# A nanobody on an ArsR-type helix-turn-helix domain: variant notes

## The two sequences and the site

The target was an HTH arsR-type domain-containing protein from an unclassified Candidatus Bathyarchaeota archaeon, possibly one domain of a longer chain. Domains of this family typically belong to DNA-binding transcription regulators. The binder was a nanobody, a single antibody domain that reads its target through three loops, CDR1, CDR2 and CDR3.

Target sequence: MIDSEKAEKLLKALADKSRLQILECIQEGTSNPGEIAKDLNRHRSTIEKHLRVLLAARIVEKVPSLTKGGQLSVRYKVRENAVTLLAKIREAIKEDLG

Starting nanobody: DVQLVESGGGLVQAGGSLRVSCAASGRTSLLNVMGWFRQAPGKEREFVAAIGVFRKKTYYADSVKGRFTISRDSAKNTVYLQMNSLKPEDTAVYYCAAAVDLPHLGADREKAYNYWGQGTQVTVSS

Predicted complex (target, then binder):
């Protein structure tokens, strides 16, 4: 049985090219908003807006960290279930577009 | 699971070039980064190069920058290391490695990698 409201929120959060690119960055180890913004050539505020959408959909989670200067820094991690889902999406696209 | 198979090693003269390959098979959809390490006799295994699976961001050890190029063919799940201007000190067993979760350890850290190949010997003669 699928909870339609939860499914809609999840699917809408993933249905964005920029958010999919952000998830790719995070999975490859580029997980701080500033670093992601640099890699994607986007404003940091735009990246943070997308991260809030992904966070609300429980696709990513925050991982607190410290800079070398001892200041709080936030990194993001893709949740395990979302990693599995993204892998299945990529497999399906590969078979269809192959 | 994931299997990594290296190929393309061999004997080459100093100043020459060689391309090594690493084919990944199995549950490769979970892989985020693939890379190369090497180990010379009597030395610790060291990082050489890595490439992100999705965005193809590349990482290189300082000792190989400008001489080695890492690339990936996503259709074949294969990573290549083009080694130019080879030196005798590049002689080593080259190991392919792949990671499923990298964000906290960095691409140059051996412990960040979950899967390893058997290695391929590269010998550079004077």
């Amino acid at each position: 049985m699928i909870d339609s409201e939860k499914a809609e929120k999840l699917l809408k959060a993933l249905a964005d090219k920029s958010r999919l690119q952000i998830l790719e960055c995070i999975q490859e180890g580029t997980s701080n908003p500033g670093e992601i913004a640099k890699d994607l050539n986007r404003h940091r505020s735009t990246i943070e807006k997308h991260l809030r959408v992904l966070l609300a959909a429980r696709i990513v989670e925050k991982v607190p960290s410290l800079t070398k200067g001892g200041q709080l820094s936030v990194r993001y991690k893709v949740r395990e279930n979302a990693v599995t889902l993204l892998a299945k999406i990529r497999e399906a696209i590969k078979e269809d577009l192959g | 699971d994931v299997q990594l198979v290296e190929s393309g090693g061999g004997l080459v003269q100093a100043g020459g070039s060689l391309r090594v390959s690493c084919a990944a098979s199995g549950r490769t959809s979970l892989l985020n980064v693939m890379g190369w390490f090497r180990q010379a006799p009597g030395k610790e295994r060291e990082f050489v190069a890595a490439i992100g699976v999705f965005r193809k961001k590349t990482y290189y050890a300082d000792s190989v920058k400008g001489r080695f190029t890492i690339s990936r063919d996503s259709a074949k799940n294969t990573v290549y290391l083009q080694m130019n201007s080879l030196k005798p000190e590049d002689t080593a067993v080259y190991y392919c490695a792949a990671a499923v979760d990298l964000p906290h350890l960095g691409a140059d850290r051996e412990k960040a990698y979950n899967y390893w190949g058997q290695g391929t010997q590269v010998t550079v003669s004077s």

Both chains are numbered sequentially from their first residue, so the nanobody numbers do not follow an antibody scheme. Every structure and every change in binding described here was computed, not measured.

The site on the target combined two kinds of surface. Its helices offered many acids, among them Glu24, Glu28, Glu80 and Glu91, along with Gln27, Leu40 and Arg90. Its strands offered Val63, Arg75, Tyr76, Lys77 and Val78. Asp39 and Thr30 lay close to the helical part.

In the starting model, CDR2 did most of the work. Binder Arg55 formed a salt bridge with target Glu24 and lay against Glu28 and Leu40. Binder Phe54 covered Glu24, Gln27, Glu28 and Arg90, and binder Lys57 paired with Asp39. The backbones of binder Val53, Phe54 and Arg55 all hydrogen-bonded to Glu28. From CDR1, binder Ser29 met Glu91, Asn32 met Gln27, and Val33 rested on Glu28. This starting nanobody was the first parent sequence.

## CDR1 and CDR2 over the acidic helices

The first variant carried S29L in CDR1. Ser29 had hydrogen-bonded to target Glu91 and rested against it. The substitution was predicted to be harmless, with no clear gain, and the parent sequence was kept. Leu29 still lay against Glu91 but had no hydrogen bond. The greasy contact probably made up for the lost polar one.

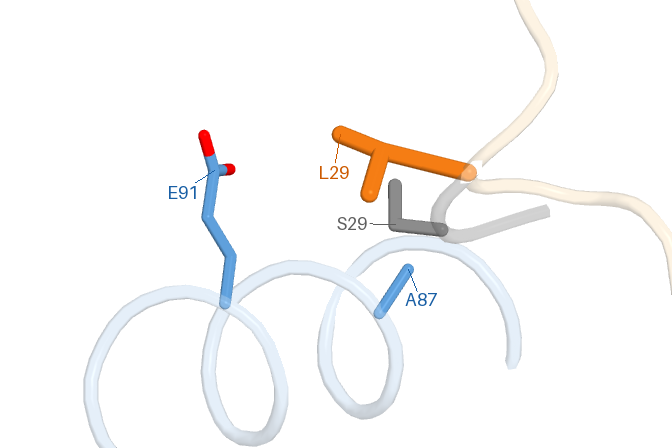
Close-up of S29L, with the old side chain gray, the new one orange, and target residues Ala87 and Glu91 blue. Dashes in these pictures mark polar contacts in a single prediction; a bond that most other predictions lack is treated as absent in the text.

The next variant, R55H/Y59D, changed two CDR2 residues. Arg55 held the salt bridge with target Glu24 and touched Glu28 and Leu40, while Tyr59 only grazed Glu28 and Thr30. Predicted affinity fell, and the parent sequence stayed. His55 hydrogen-bonded to Glu24 and to the backbone of Gln21, and its own backbone kept the bond to Glu28, but the salt bridge and the Leu40 contact were gone. Asp59 had no lasting contact. Elsewhere, binder Leu102 gained a backbone-to-backbone hydrogen bond with Gln27, and Phe54 lost its contact there. The pair left the binder less positive beside an acidic surface, a likely reason for the decline, though the two effects cannot be separated.

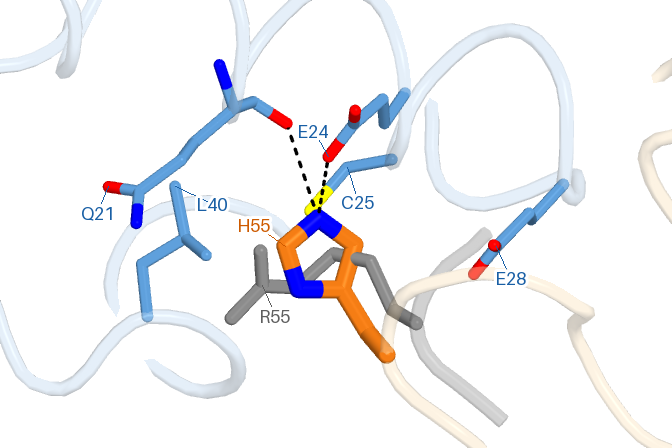
Close-up of R55H, with target residues Gln21, Glu24, Cys25, Glu28 and Leu40 drawn.

S29L/N32K/R55V came next, spanning both loops. The three original residues met target Glu91, Gln27 and the Glu24/Glu28/Leu40 patch respectively; the Asn32 side chain hydrogen-bonded to the backbone of Gln27. The combination was predicted to destabilize the complex strongly, so the parent sequence was unchanged. The model could not place the new residues reliably, which leaves no new contacts to read. Valine cannot form arginine's salt bridge with Glu24, and that may have contributed, but the blame cannot be divided among the three.

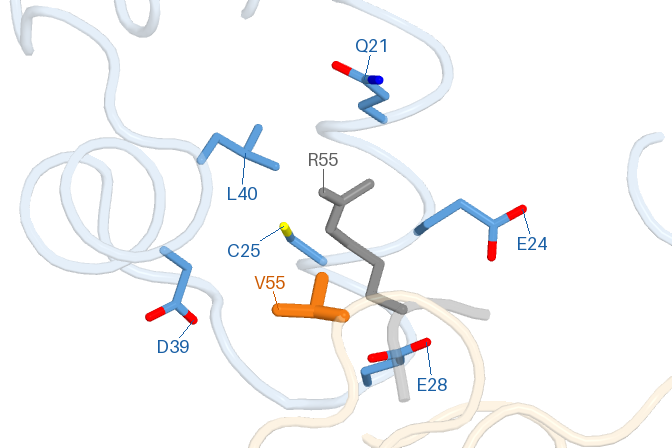
Close-up of R55V, with target residues Gln21, Glu24, Cys25, Glu28, Asp39 and Leu40 drawn.

N32H was then tested alone, at the CDR1 position facing target Gln27. This substitution was expected to be neutral, and the parent sequence kept its asparagine. His32 still rested against Gln27 and hydrogen-bonded to it. Histidine, like asparagine, is polar and can form hydrogen bonds, which probably explains the small effect.

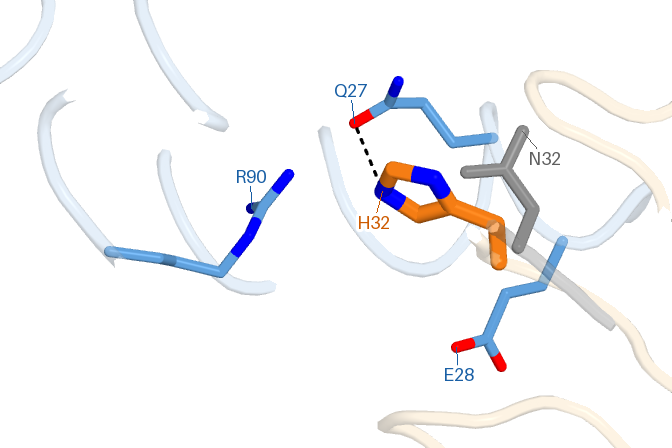
Close-up of N32H, with target residues Gln27, Glu28 and Arg90 drawn.

The following variant joined F54L in CDR2 to D101Y in CDR3. Phe54 spread over target Glu24, Gln27, Glu28 and Arg90; Asp101 made only a fleeting contact with Lys77. The modelled interface deteriorated, and neither change was adopted. Neither new side chain had a dependable position. Leucine is smaller than phenylalanine and lacks its flat ring, so it may have covered the patch less well, but D101Y could also have been at fault.

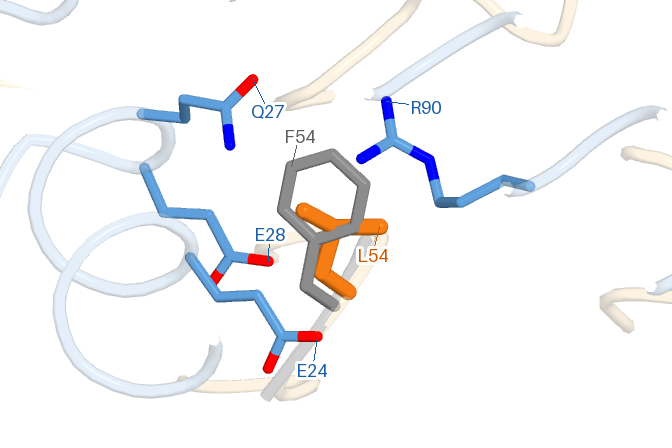
Close-up of F54L, with target residues Glu24, Gln27, Glu28 and Arg90 drawn.

G52H/F54D altered CDR2 again. Gly52 had brushed target Glu28, next to the broad contact made by Phe54. The pair was predicted to be severely harmful and was dropped. No trustworthy arrangement emerged for either residue. An aspartate in place of Phe54 would bring negative charge toward Glu24 and Glu28, a plausible source of repulsion, although the share owed to G52H is unknown.

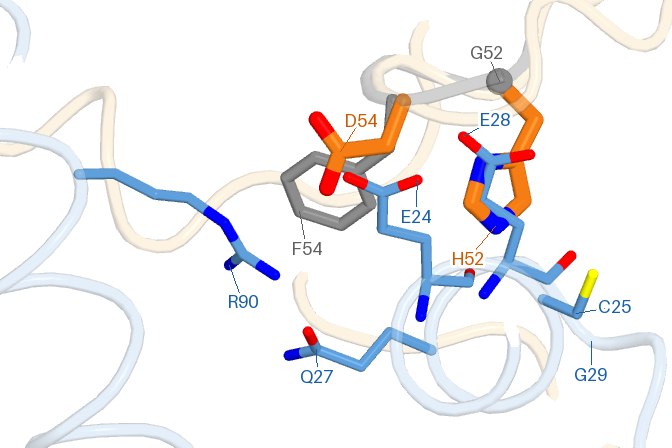
Close-up of F54D/G52H laid onto the earlier design's pose, with target residues Glu24, Cys25, Gln27, Glu28, Gly29 and Arg90 drawn.

S29H/R55K paired a CDR1 substitution with a charge-preserving one in CDR2. Ser29 met target Glu91, and Arg55 met Glu24, Glu28 and Leu40. Predicted affinity dropped sharply, and the parent sequence remained in place. The modelled positions of both new residues were too uncertain to interpret. Lysine is positive like arginine but lacks its broad, flat charged group, so charge alone may not be enough at position 55; S29H, however, was never tested apart from it.

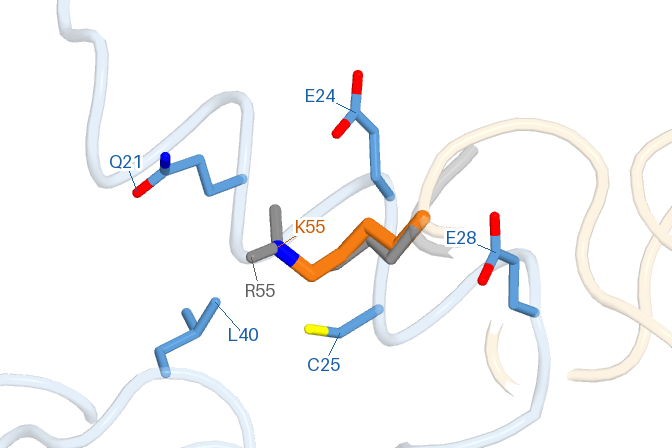
Close-up of R55K, with target residues Gln21, Glu24, Cys25, Glu28 and Leu40 drawn.

## The edge of CDR2 and the CDR3 loop

Y59F/D101G changed two residues at the margins. Tyr59 skimmed target Glu28 and Thr30, and Asp101 had only a slight contact with Lys77. The modelled interface improved, and both substitutions were carried forward into a new parent sequence. Phe59 kept the same light contacts, and Gly101 had none that lasted. The gains lay nearby in CDR3: binder Pro103 now rested against Gln27 and Glu28, and His104 against Lys77. Glycine is flexible and may have let the loop settle differently, but the two substitutions were not tested separately.

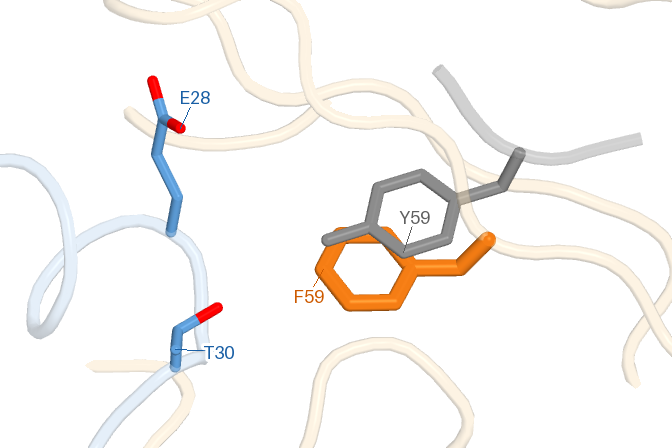
Close-up of Y59F, with target residues Glu28 and Thr30 drawn.

A99K was then tried on this parent. Ala99, in CDR3, had no lasting target contact. The substitution was predicted to be harmful, and alanine was retained. Lys99 made only passing contact with target Gln27, while Pro103 lost its contacts with both Gln27 and Glu28. The likely cost was that displaced proline.

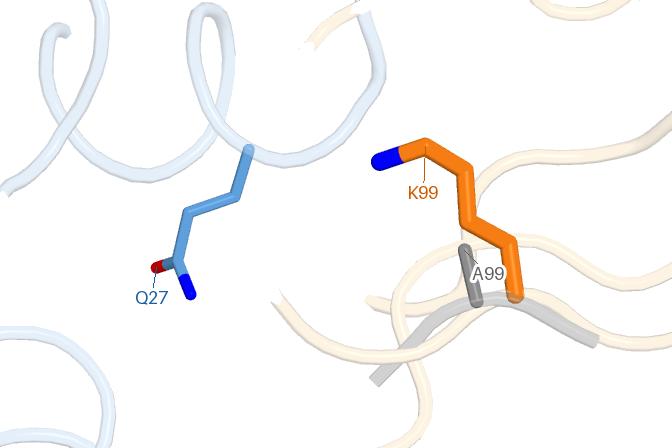
Close-up of A99K, with target residue Gln27 drawn.

The next variant, A99K/H104I, combined that lysine with a second CDR3 substitution. His104 had lain against target Val63 and Lys77. The complex was predicted to be destabilized, and the parent sequence was unchanged. Neither Lys99 nor Ile104 held a lasting contact, and Pro103 lost its hold on Glu28. These losses fit the decline without showing which substitution caused it.

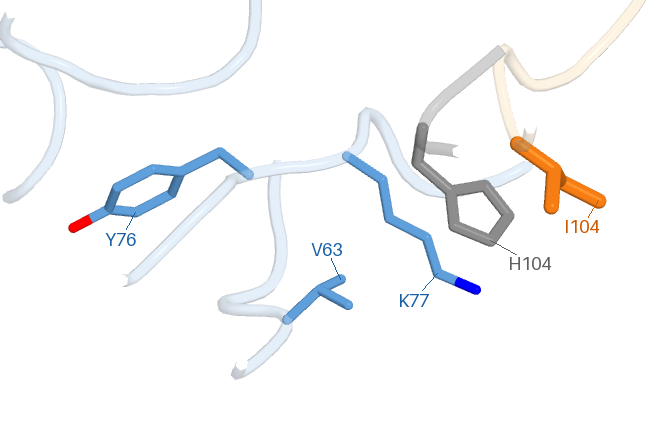
Close-up of H104I, with target residues Val63, Tyr76 and Lys77 drawn.

## The charged centre of CDR2 and the CDR1 contact

R55W/K57T removed two positive charges from CDR2. Arg55 formed the salt bridge with target Glu24, and Lys57 formed one with Asp39 as well as a hydrogen bond to Thr30. The pair was predicted to be highly damaging and went no further. The new side chains could not be placed with confidence. Losing both salt bridges is a reasonable explanation, but the variant does not show which mattered more.

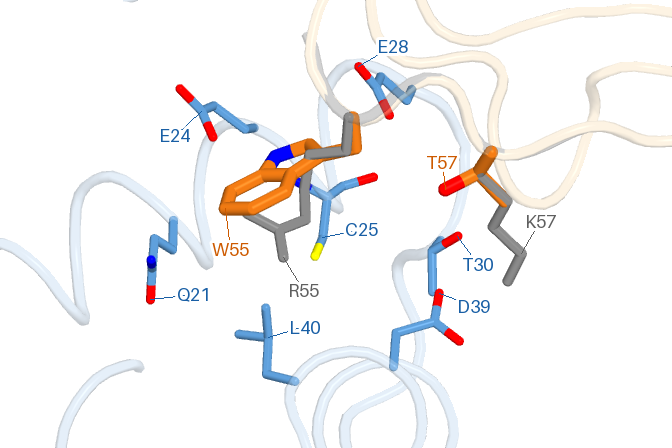
Close-up of R55W/K57T laid onto the earlier design's pose, with target residues Gln21, Glu24, Cys25, Glu28, Thr30, Asp39 and Leu40 drawn.

N32D was a single substitution in CDR1, where Asn32 hydrogen-bonded to target Gln27 and rested on it. It was predicted to destabilize the complex greatly, so the parent sequence kept Asn32. No reliable placement was found for Asp32. Aspartate is close to asparagine in size but negatively charged, and that charge probably suits this acid-rich surface poorly.

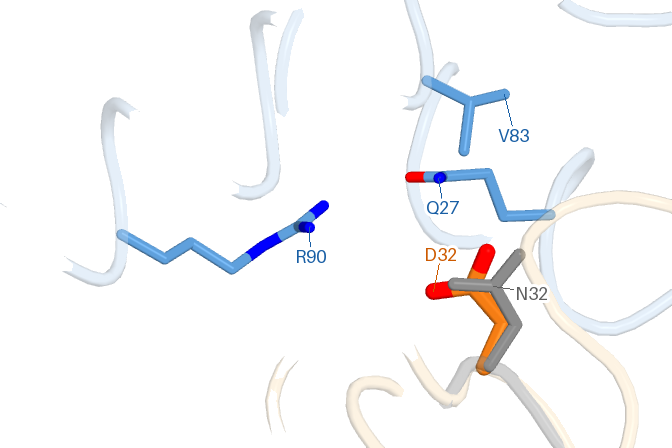
Close-up of N32D laid onto the earlier design's pose, with target residues Gln27, Val83 and Arg90 drawn.

## CDR3 between the helix and the strands

A99K/L102A/H104I extended the earlier CDR3 pair with a third substitution. Leu102 had lain against target Lys77, His104 against Val63 and Lys77, and Ala99 against nothing lasting. Predicted affinity held roughly level, and the parent sequence stood. Ala102 now met Glu80, and Ile104 kept Lys77 but not Val63. Lys99 still found no lasting partner, binder Asn32 lost its hydrogen bond to Gln27, and Pro103 lost Glu28. Gains and losses appear to have roughly balanced.

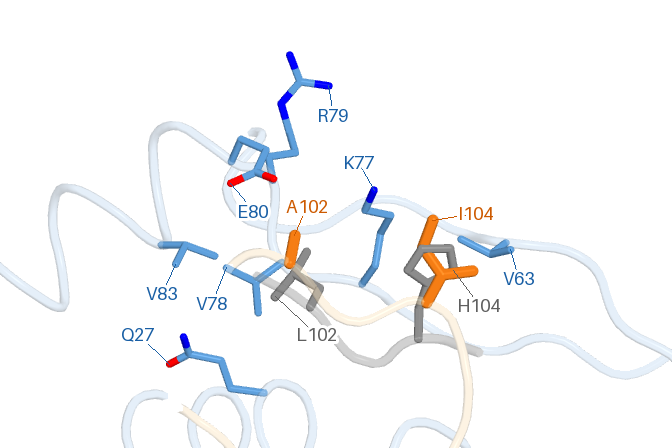
Close-up of L102A/H104I, with target residues Gln27, Val63, Lys77, Val78, Arg79, Glu80 and Val83 drawn.

P103L came next, alone. Pro103 rested against target Gln27 and Glu28. The substitution was forecast to make little difference, and proline stayed. Leu103 made only faint contacts, spread over Ile26, Tyr76, Lys77, Val78, Glu80 and Val83. Binder Arg55 gained Leu40, and Leu102 gained Glu28 and a backbone-to-backbone hydrogen bond with Gln27, while Phe54 lost Gln27. Once again the exchanges probably offset one another.

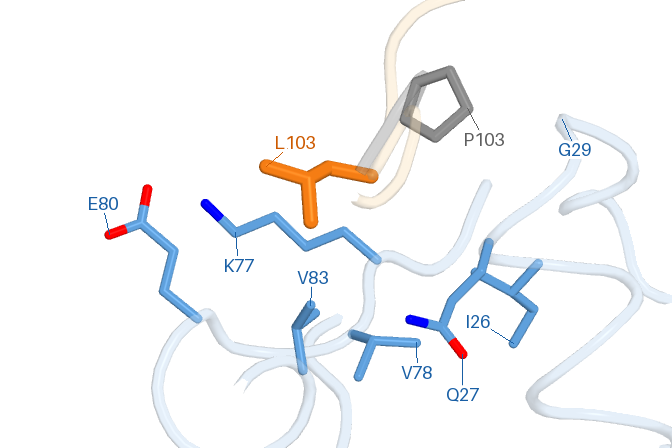
Close-up of P103L, with target residues Ile26, Gln27, Gly29, Lys77, Val78, Glu80 and Val83 drawn.

L102A/P103N/H104I then rebuilt three neighbours in CDR3. Before the change, Leu102 touched target Lys77, Pro103 touched Gln27 and Glu28, and His104 touched Val63 and Lys77. The trio was predicted to be helpful, and all three substitutions entered the new parent sequence. Ala102 met both Lys77 and Glu80, and Ile104 kept Val63 and Lys77. Asn103 had no lasting contact, and Asn32 lost its hydrogen bond to Gln27. Isoleucine's greasy side chain plausibly suited Val63, but the credit belongs to the trio as a whole.

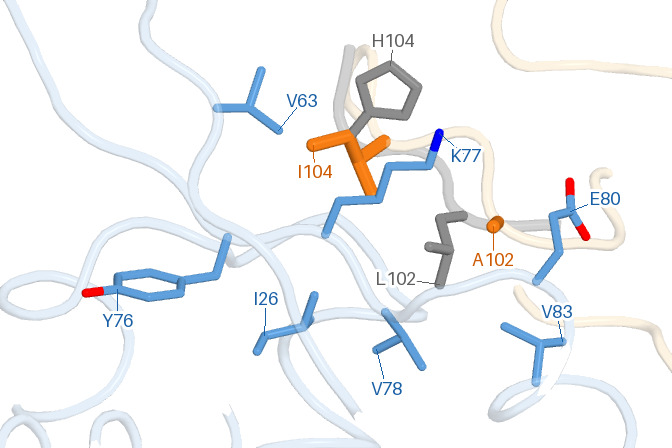
Close-up of H104I/L102A, with target residues Ile26, Val63, Tyr76, Lys77, Val78, Glu80 and Val83 drawn.

A99K was now repeated on this changed loop. As before, Ala99 had no lasting contact with the target. This time the substitution was predicted to stabilize the complex, and Lys99 joined the parent sequence. Its side chain hydrogen-bonded to the backbone of target Gln27. The backbone of binder Ser29 gained a hydrogen bond to Arg90, and Arg55 gained Leu40, while Lys57 lost its hydrogen bond to Thr30. In the earlier single test, Lys99 had cost Pro103 its contacts; with Asn103 there were none to lose, which may explain the different result.

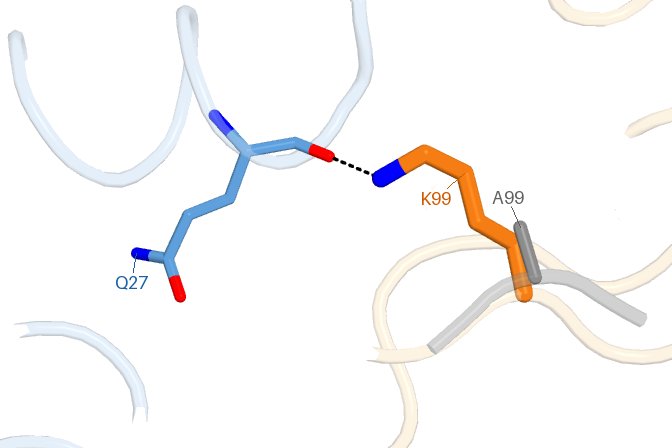
Close-up of A99K, with target residue Gln27 drawn.

## The Phe54 and Arg55 pair

F54M/R55Y replaced both central CDR2 residues. Phe54 covered target Glu24, Gln27, Glu28 and Arg90, and Arg55 held Glu24 by a salt bridge while touching Glu28 and Leu40. The modelled interface deteriorated badly, and the parent sequence was retained. Neither replacement had a position worth interpreting. Tyrosine cannot supply arginine's positive charge, a likely part of the loss, but the effect of F54M cannot be isolated.

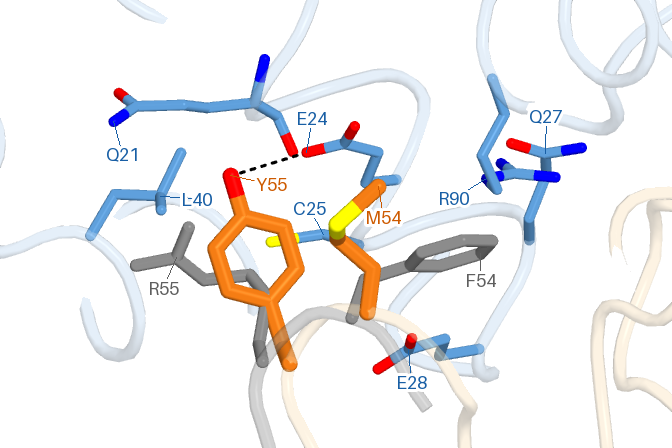
Close-up of R55Y/F54M, with target residues Gln21, Glu24, Cys25, Gln27, Glu28, Leu40 and Arg90 drawn.

## The whole design

The best design was therefore the parent sequence carrying Y59F, A99K, D101G, L102A, P103N and H104I. It was predicted to bind far better than the starting nanobody, with moderate confidence in its modelled interface.

Best nanobody: DVQLVESGGGLVQAGGSLRVSCAASGRTSLLNVMGWFRQAPGKEREFVAAIGVFRKKTFYADSVKGRFTISRDSAKNTVYLQMNSLKPEDTAVYYCAAKVGANILGADREKAYNYWGQGTQVTVSS

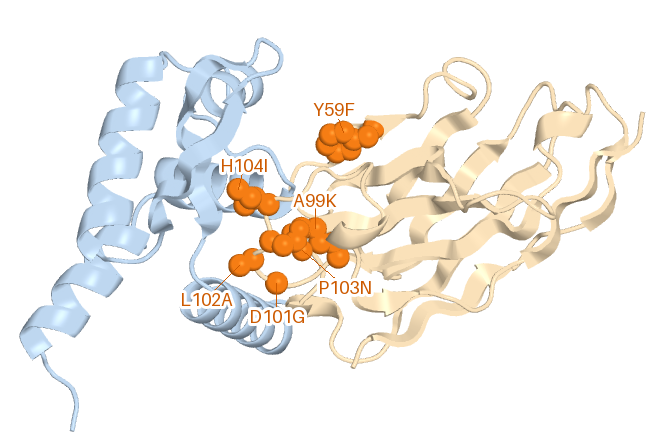
The whole final complex, with the target pale blue, the binder pale orange, and the side chains that differ from the start shown as orange spheres.

## What this target wants from a binder

The predictions favor a positively charged, partly aromatic CDR2 against the acidic helices. Arginine at position 55 is the best-supported choice: histidine, valine, lysine, tryptophan and tyrosine all accompanied a predicted loss, though always alongside another substitution. Phenylalanine at 54 has similar support and the same doubt, since leucine, aspartate and methionine were never tested alone. Lysine at 57 suits Asp39, but its only replacement came together with a change at Arg55.

In CDR1, position 32 favors a polar side chain without negative charge. Asparagine and histidine were predicted to be about equal, while aspartate alone was strongly unfavorable. Position 29 tolerated leucine in place of serine when changed alone.

In CDR3, the predictions favor a small residue at 102 and a greasy one at 104, facing Lys77, Glu80 and Val63, with asparagine between them. That advice applies to the set, because H104I accompanied a loss in one combination and no clear change in another. Lysine at 99 is worth having only in the right loop: it was predicted to hurt beside Pro103 and to help once the three neighbours had changed. Phenylalanine at 59 and glycine at 101 were favored as a pair.

The main things to avoid are negative charge facing the acidic helices and the loss of Arg55 or Phe54. The broader lesson is that a substitution that fails in one loop may deserve another test after its neighbours change.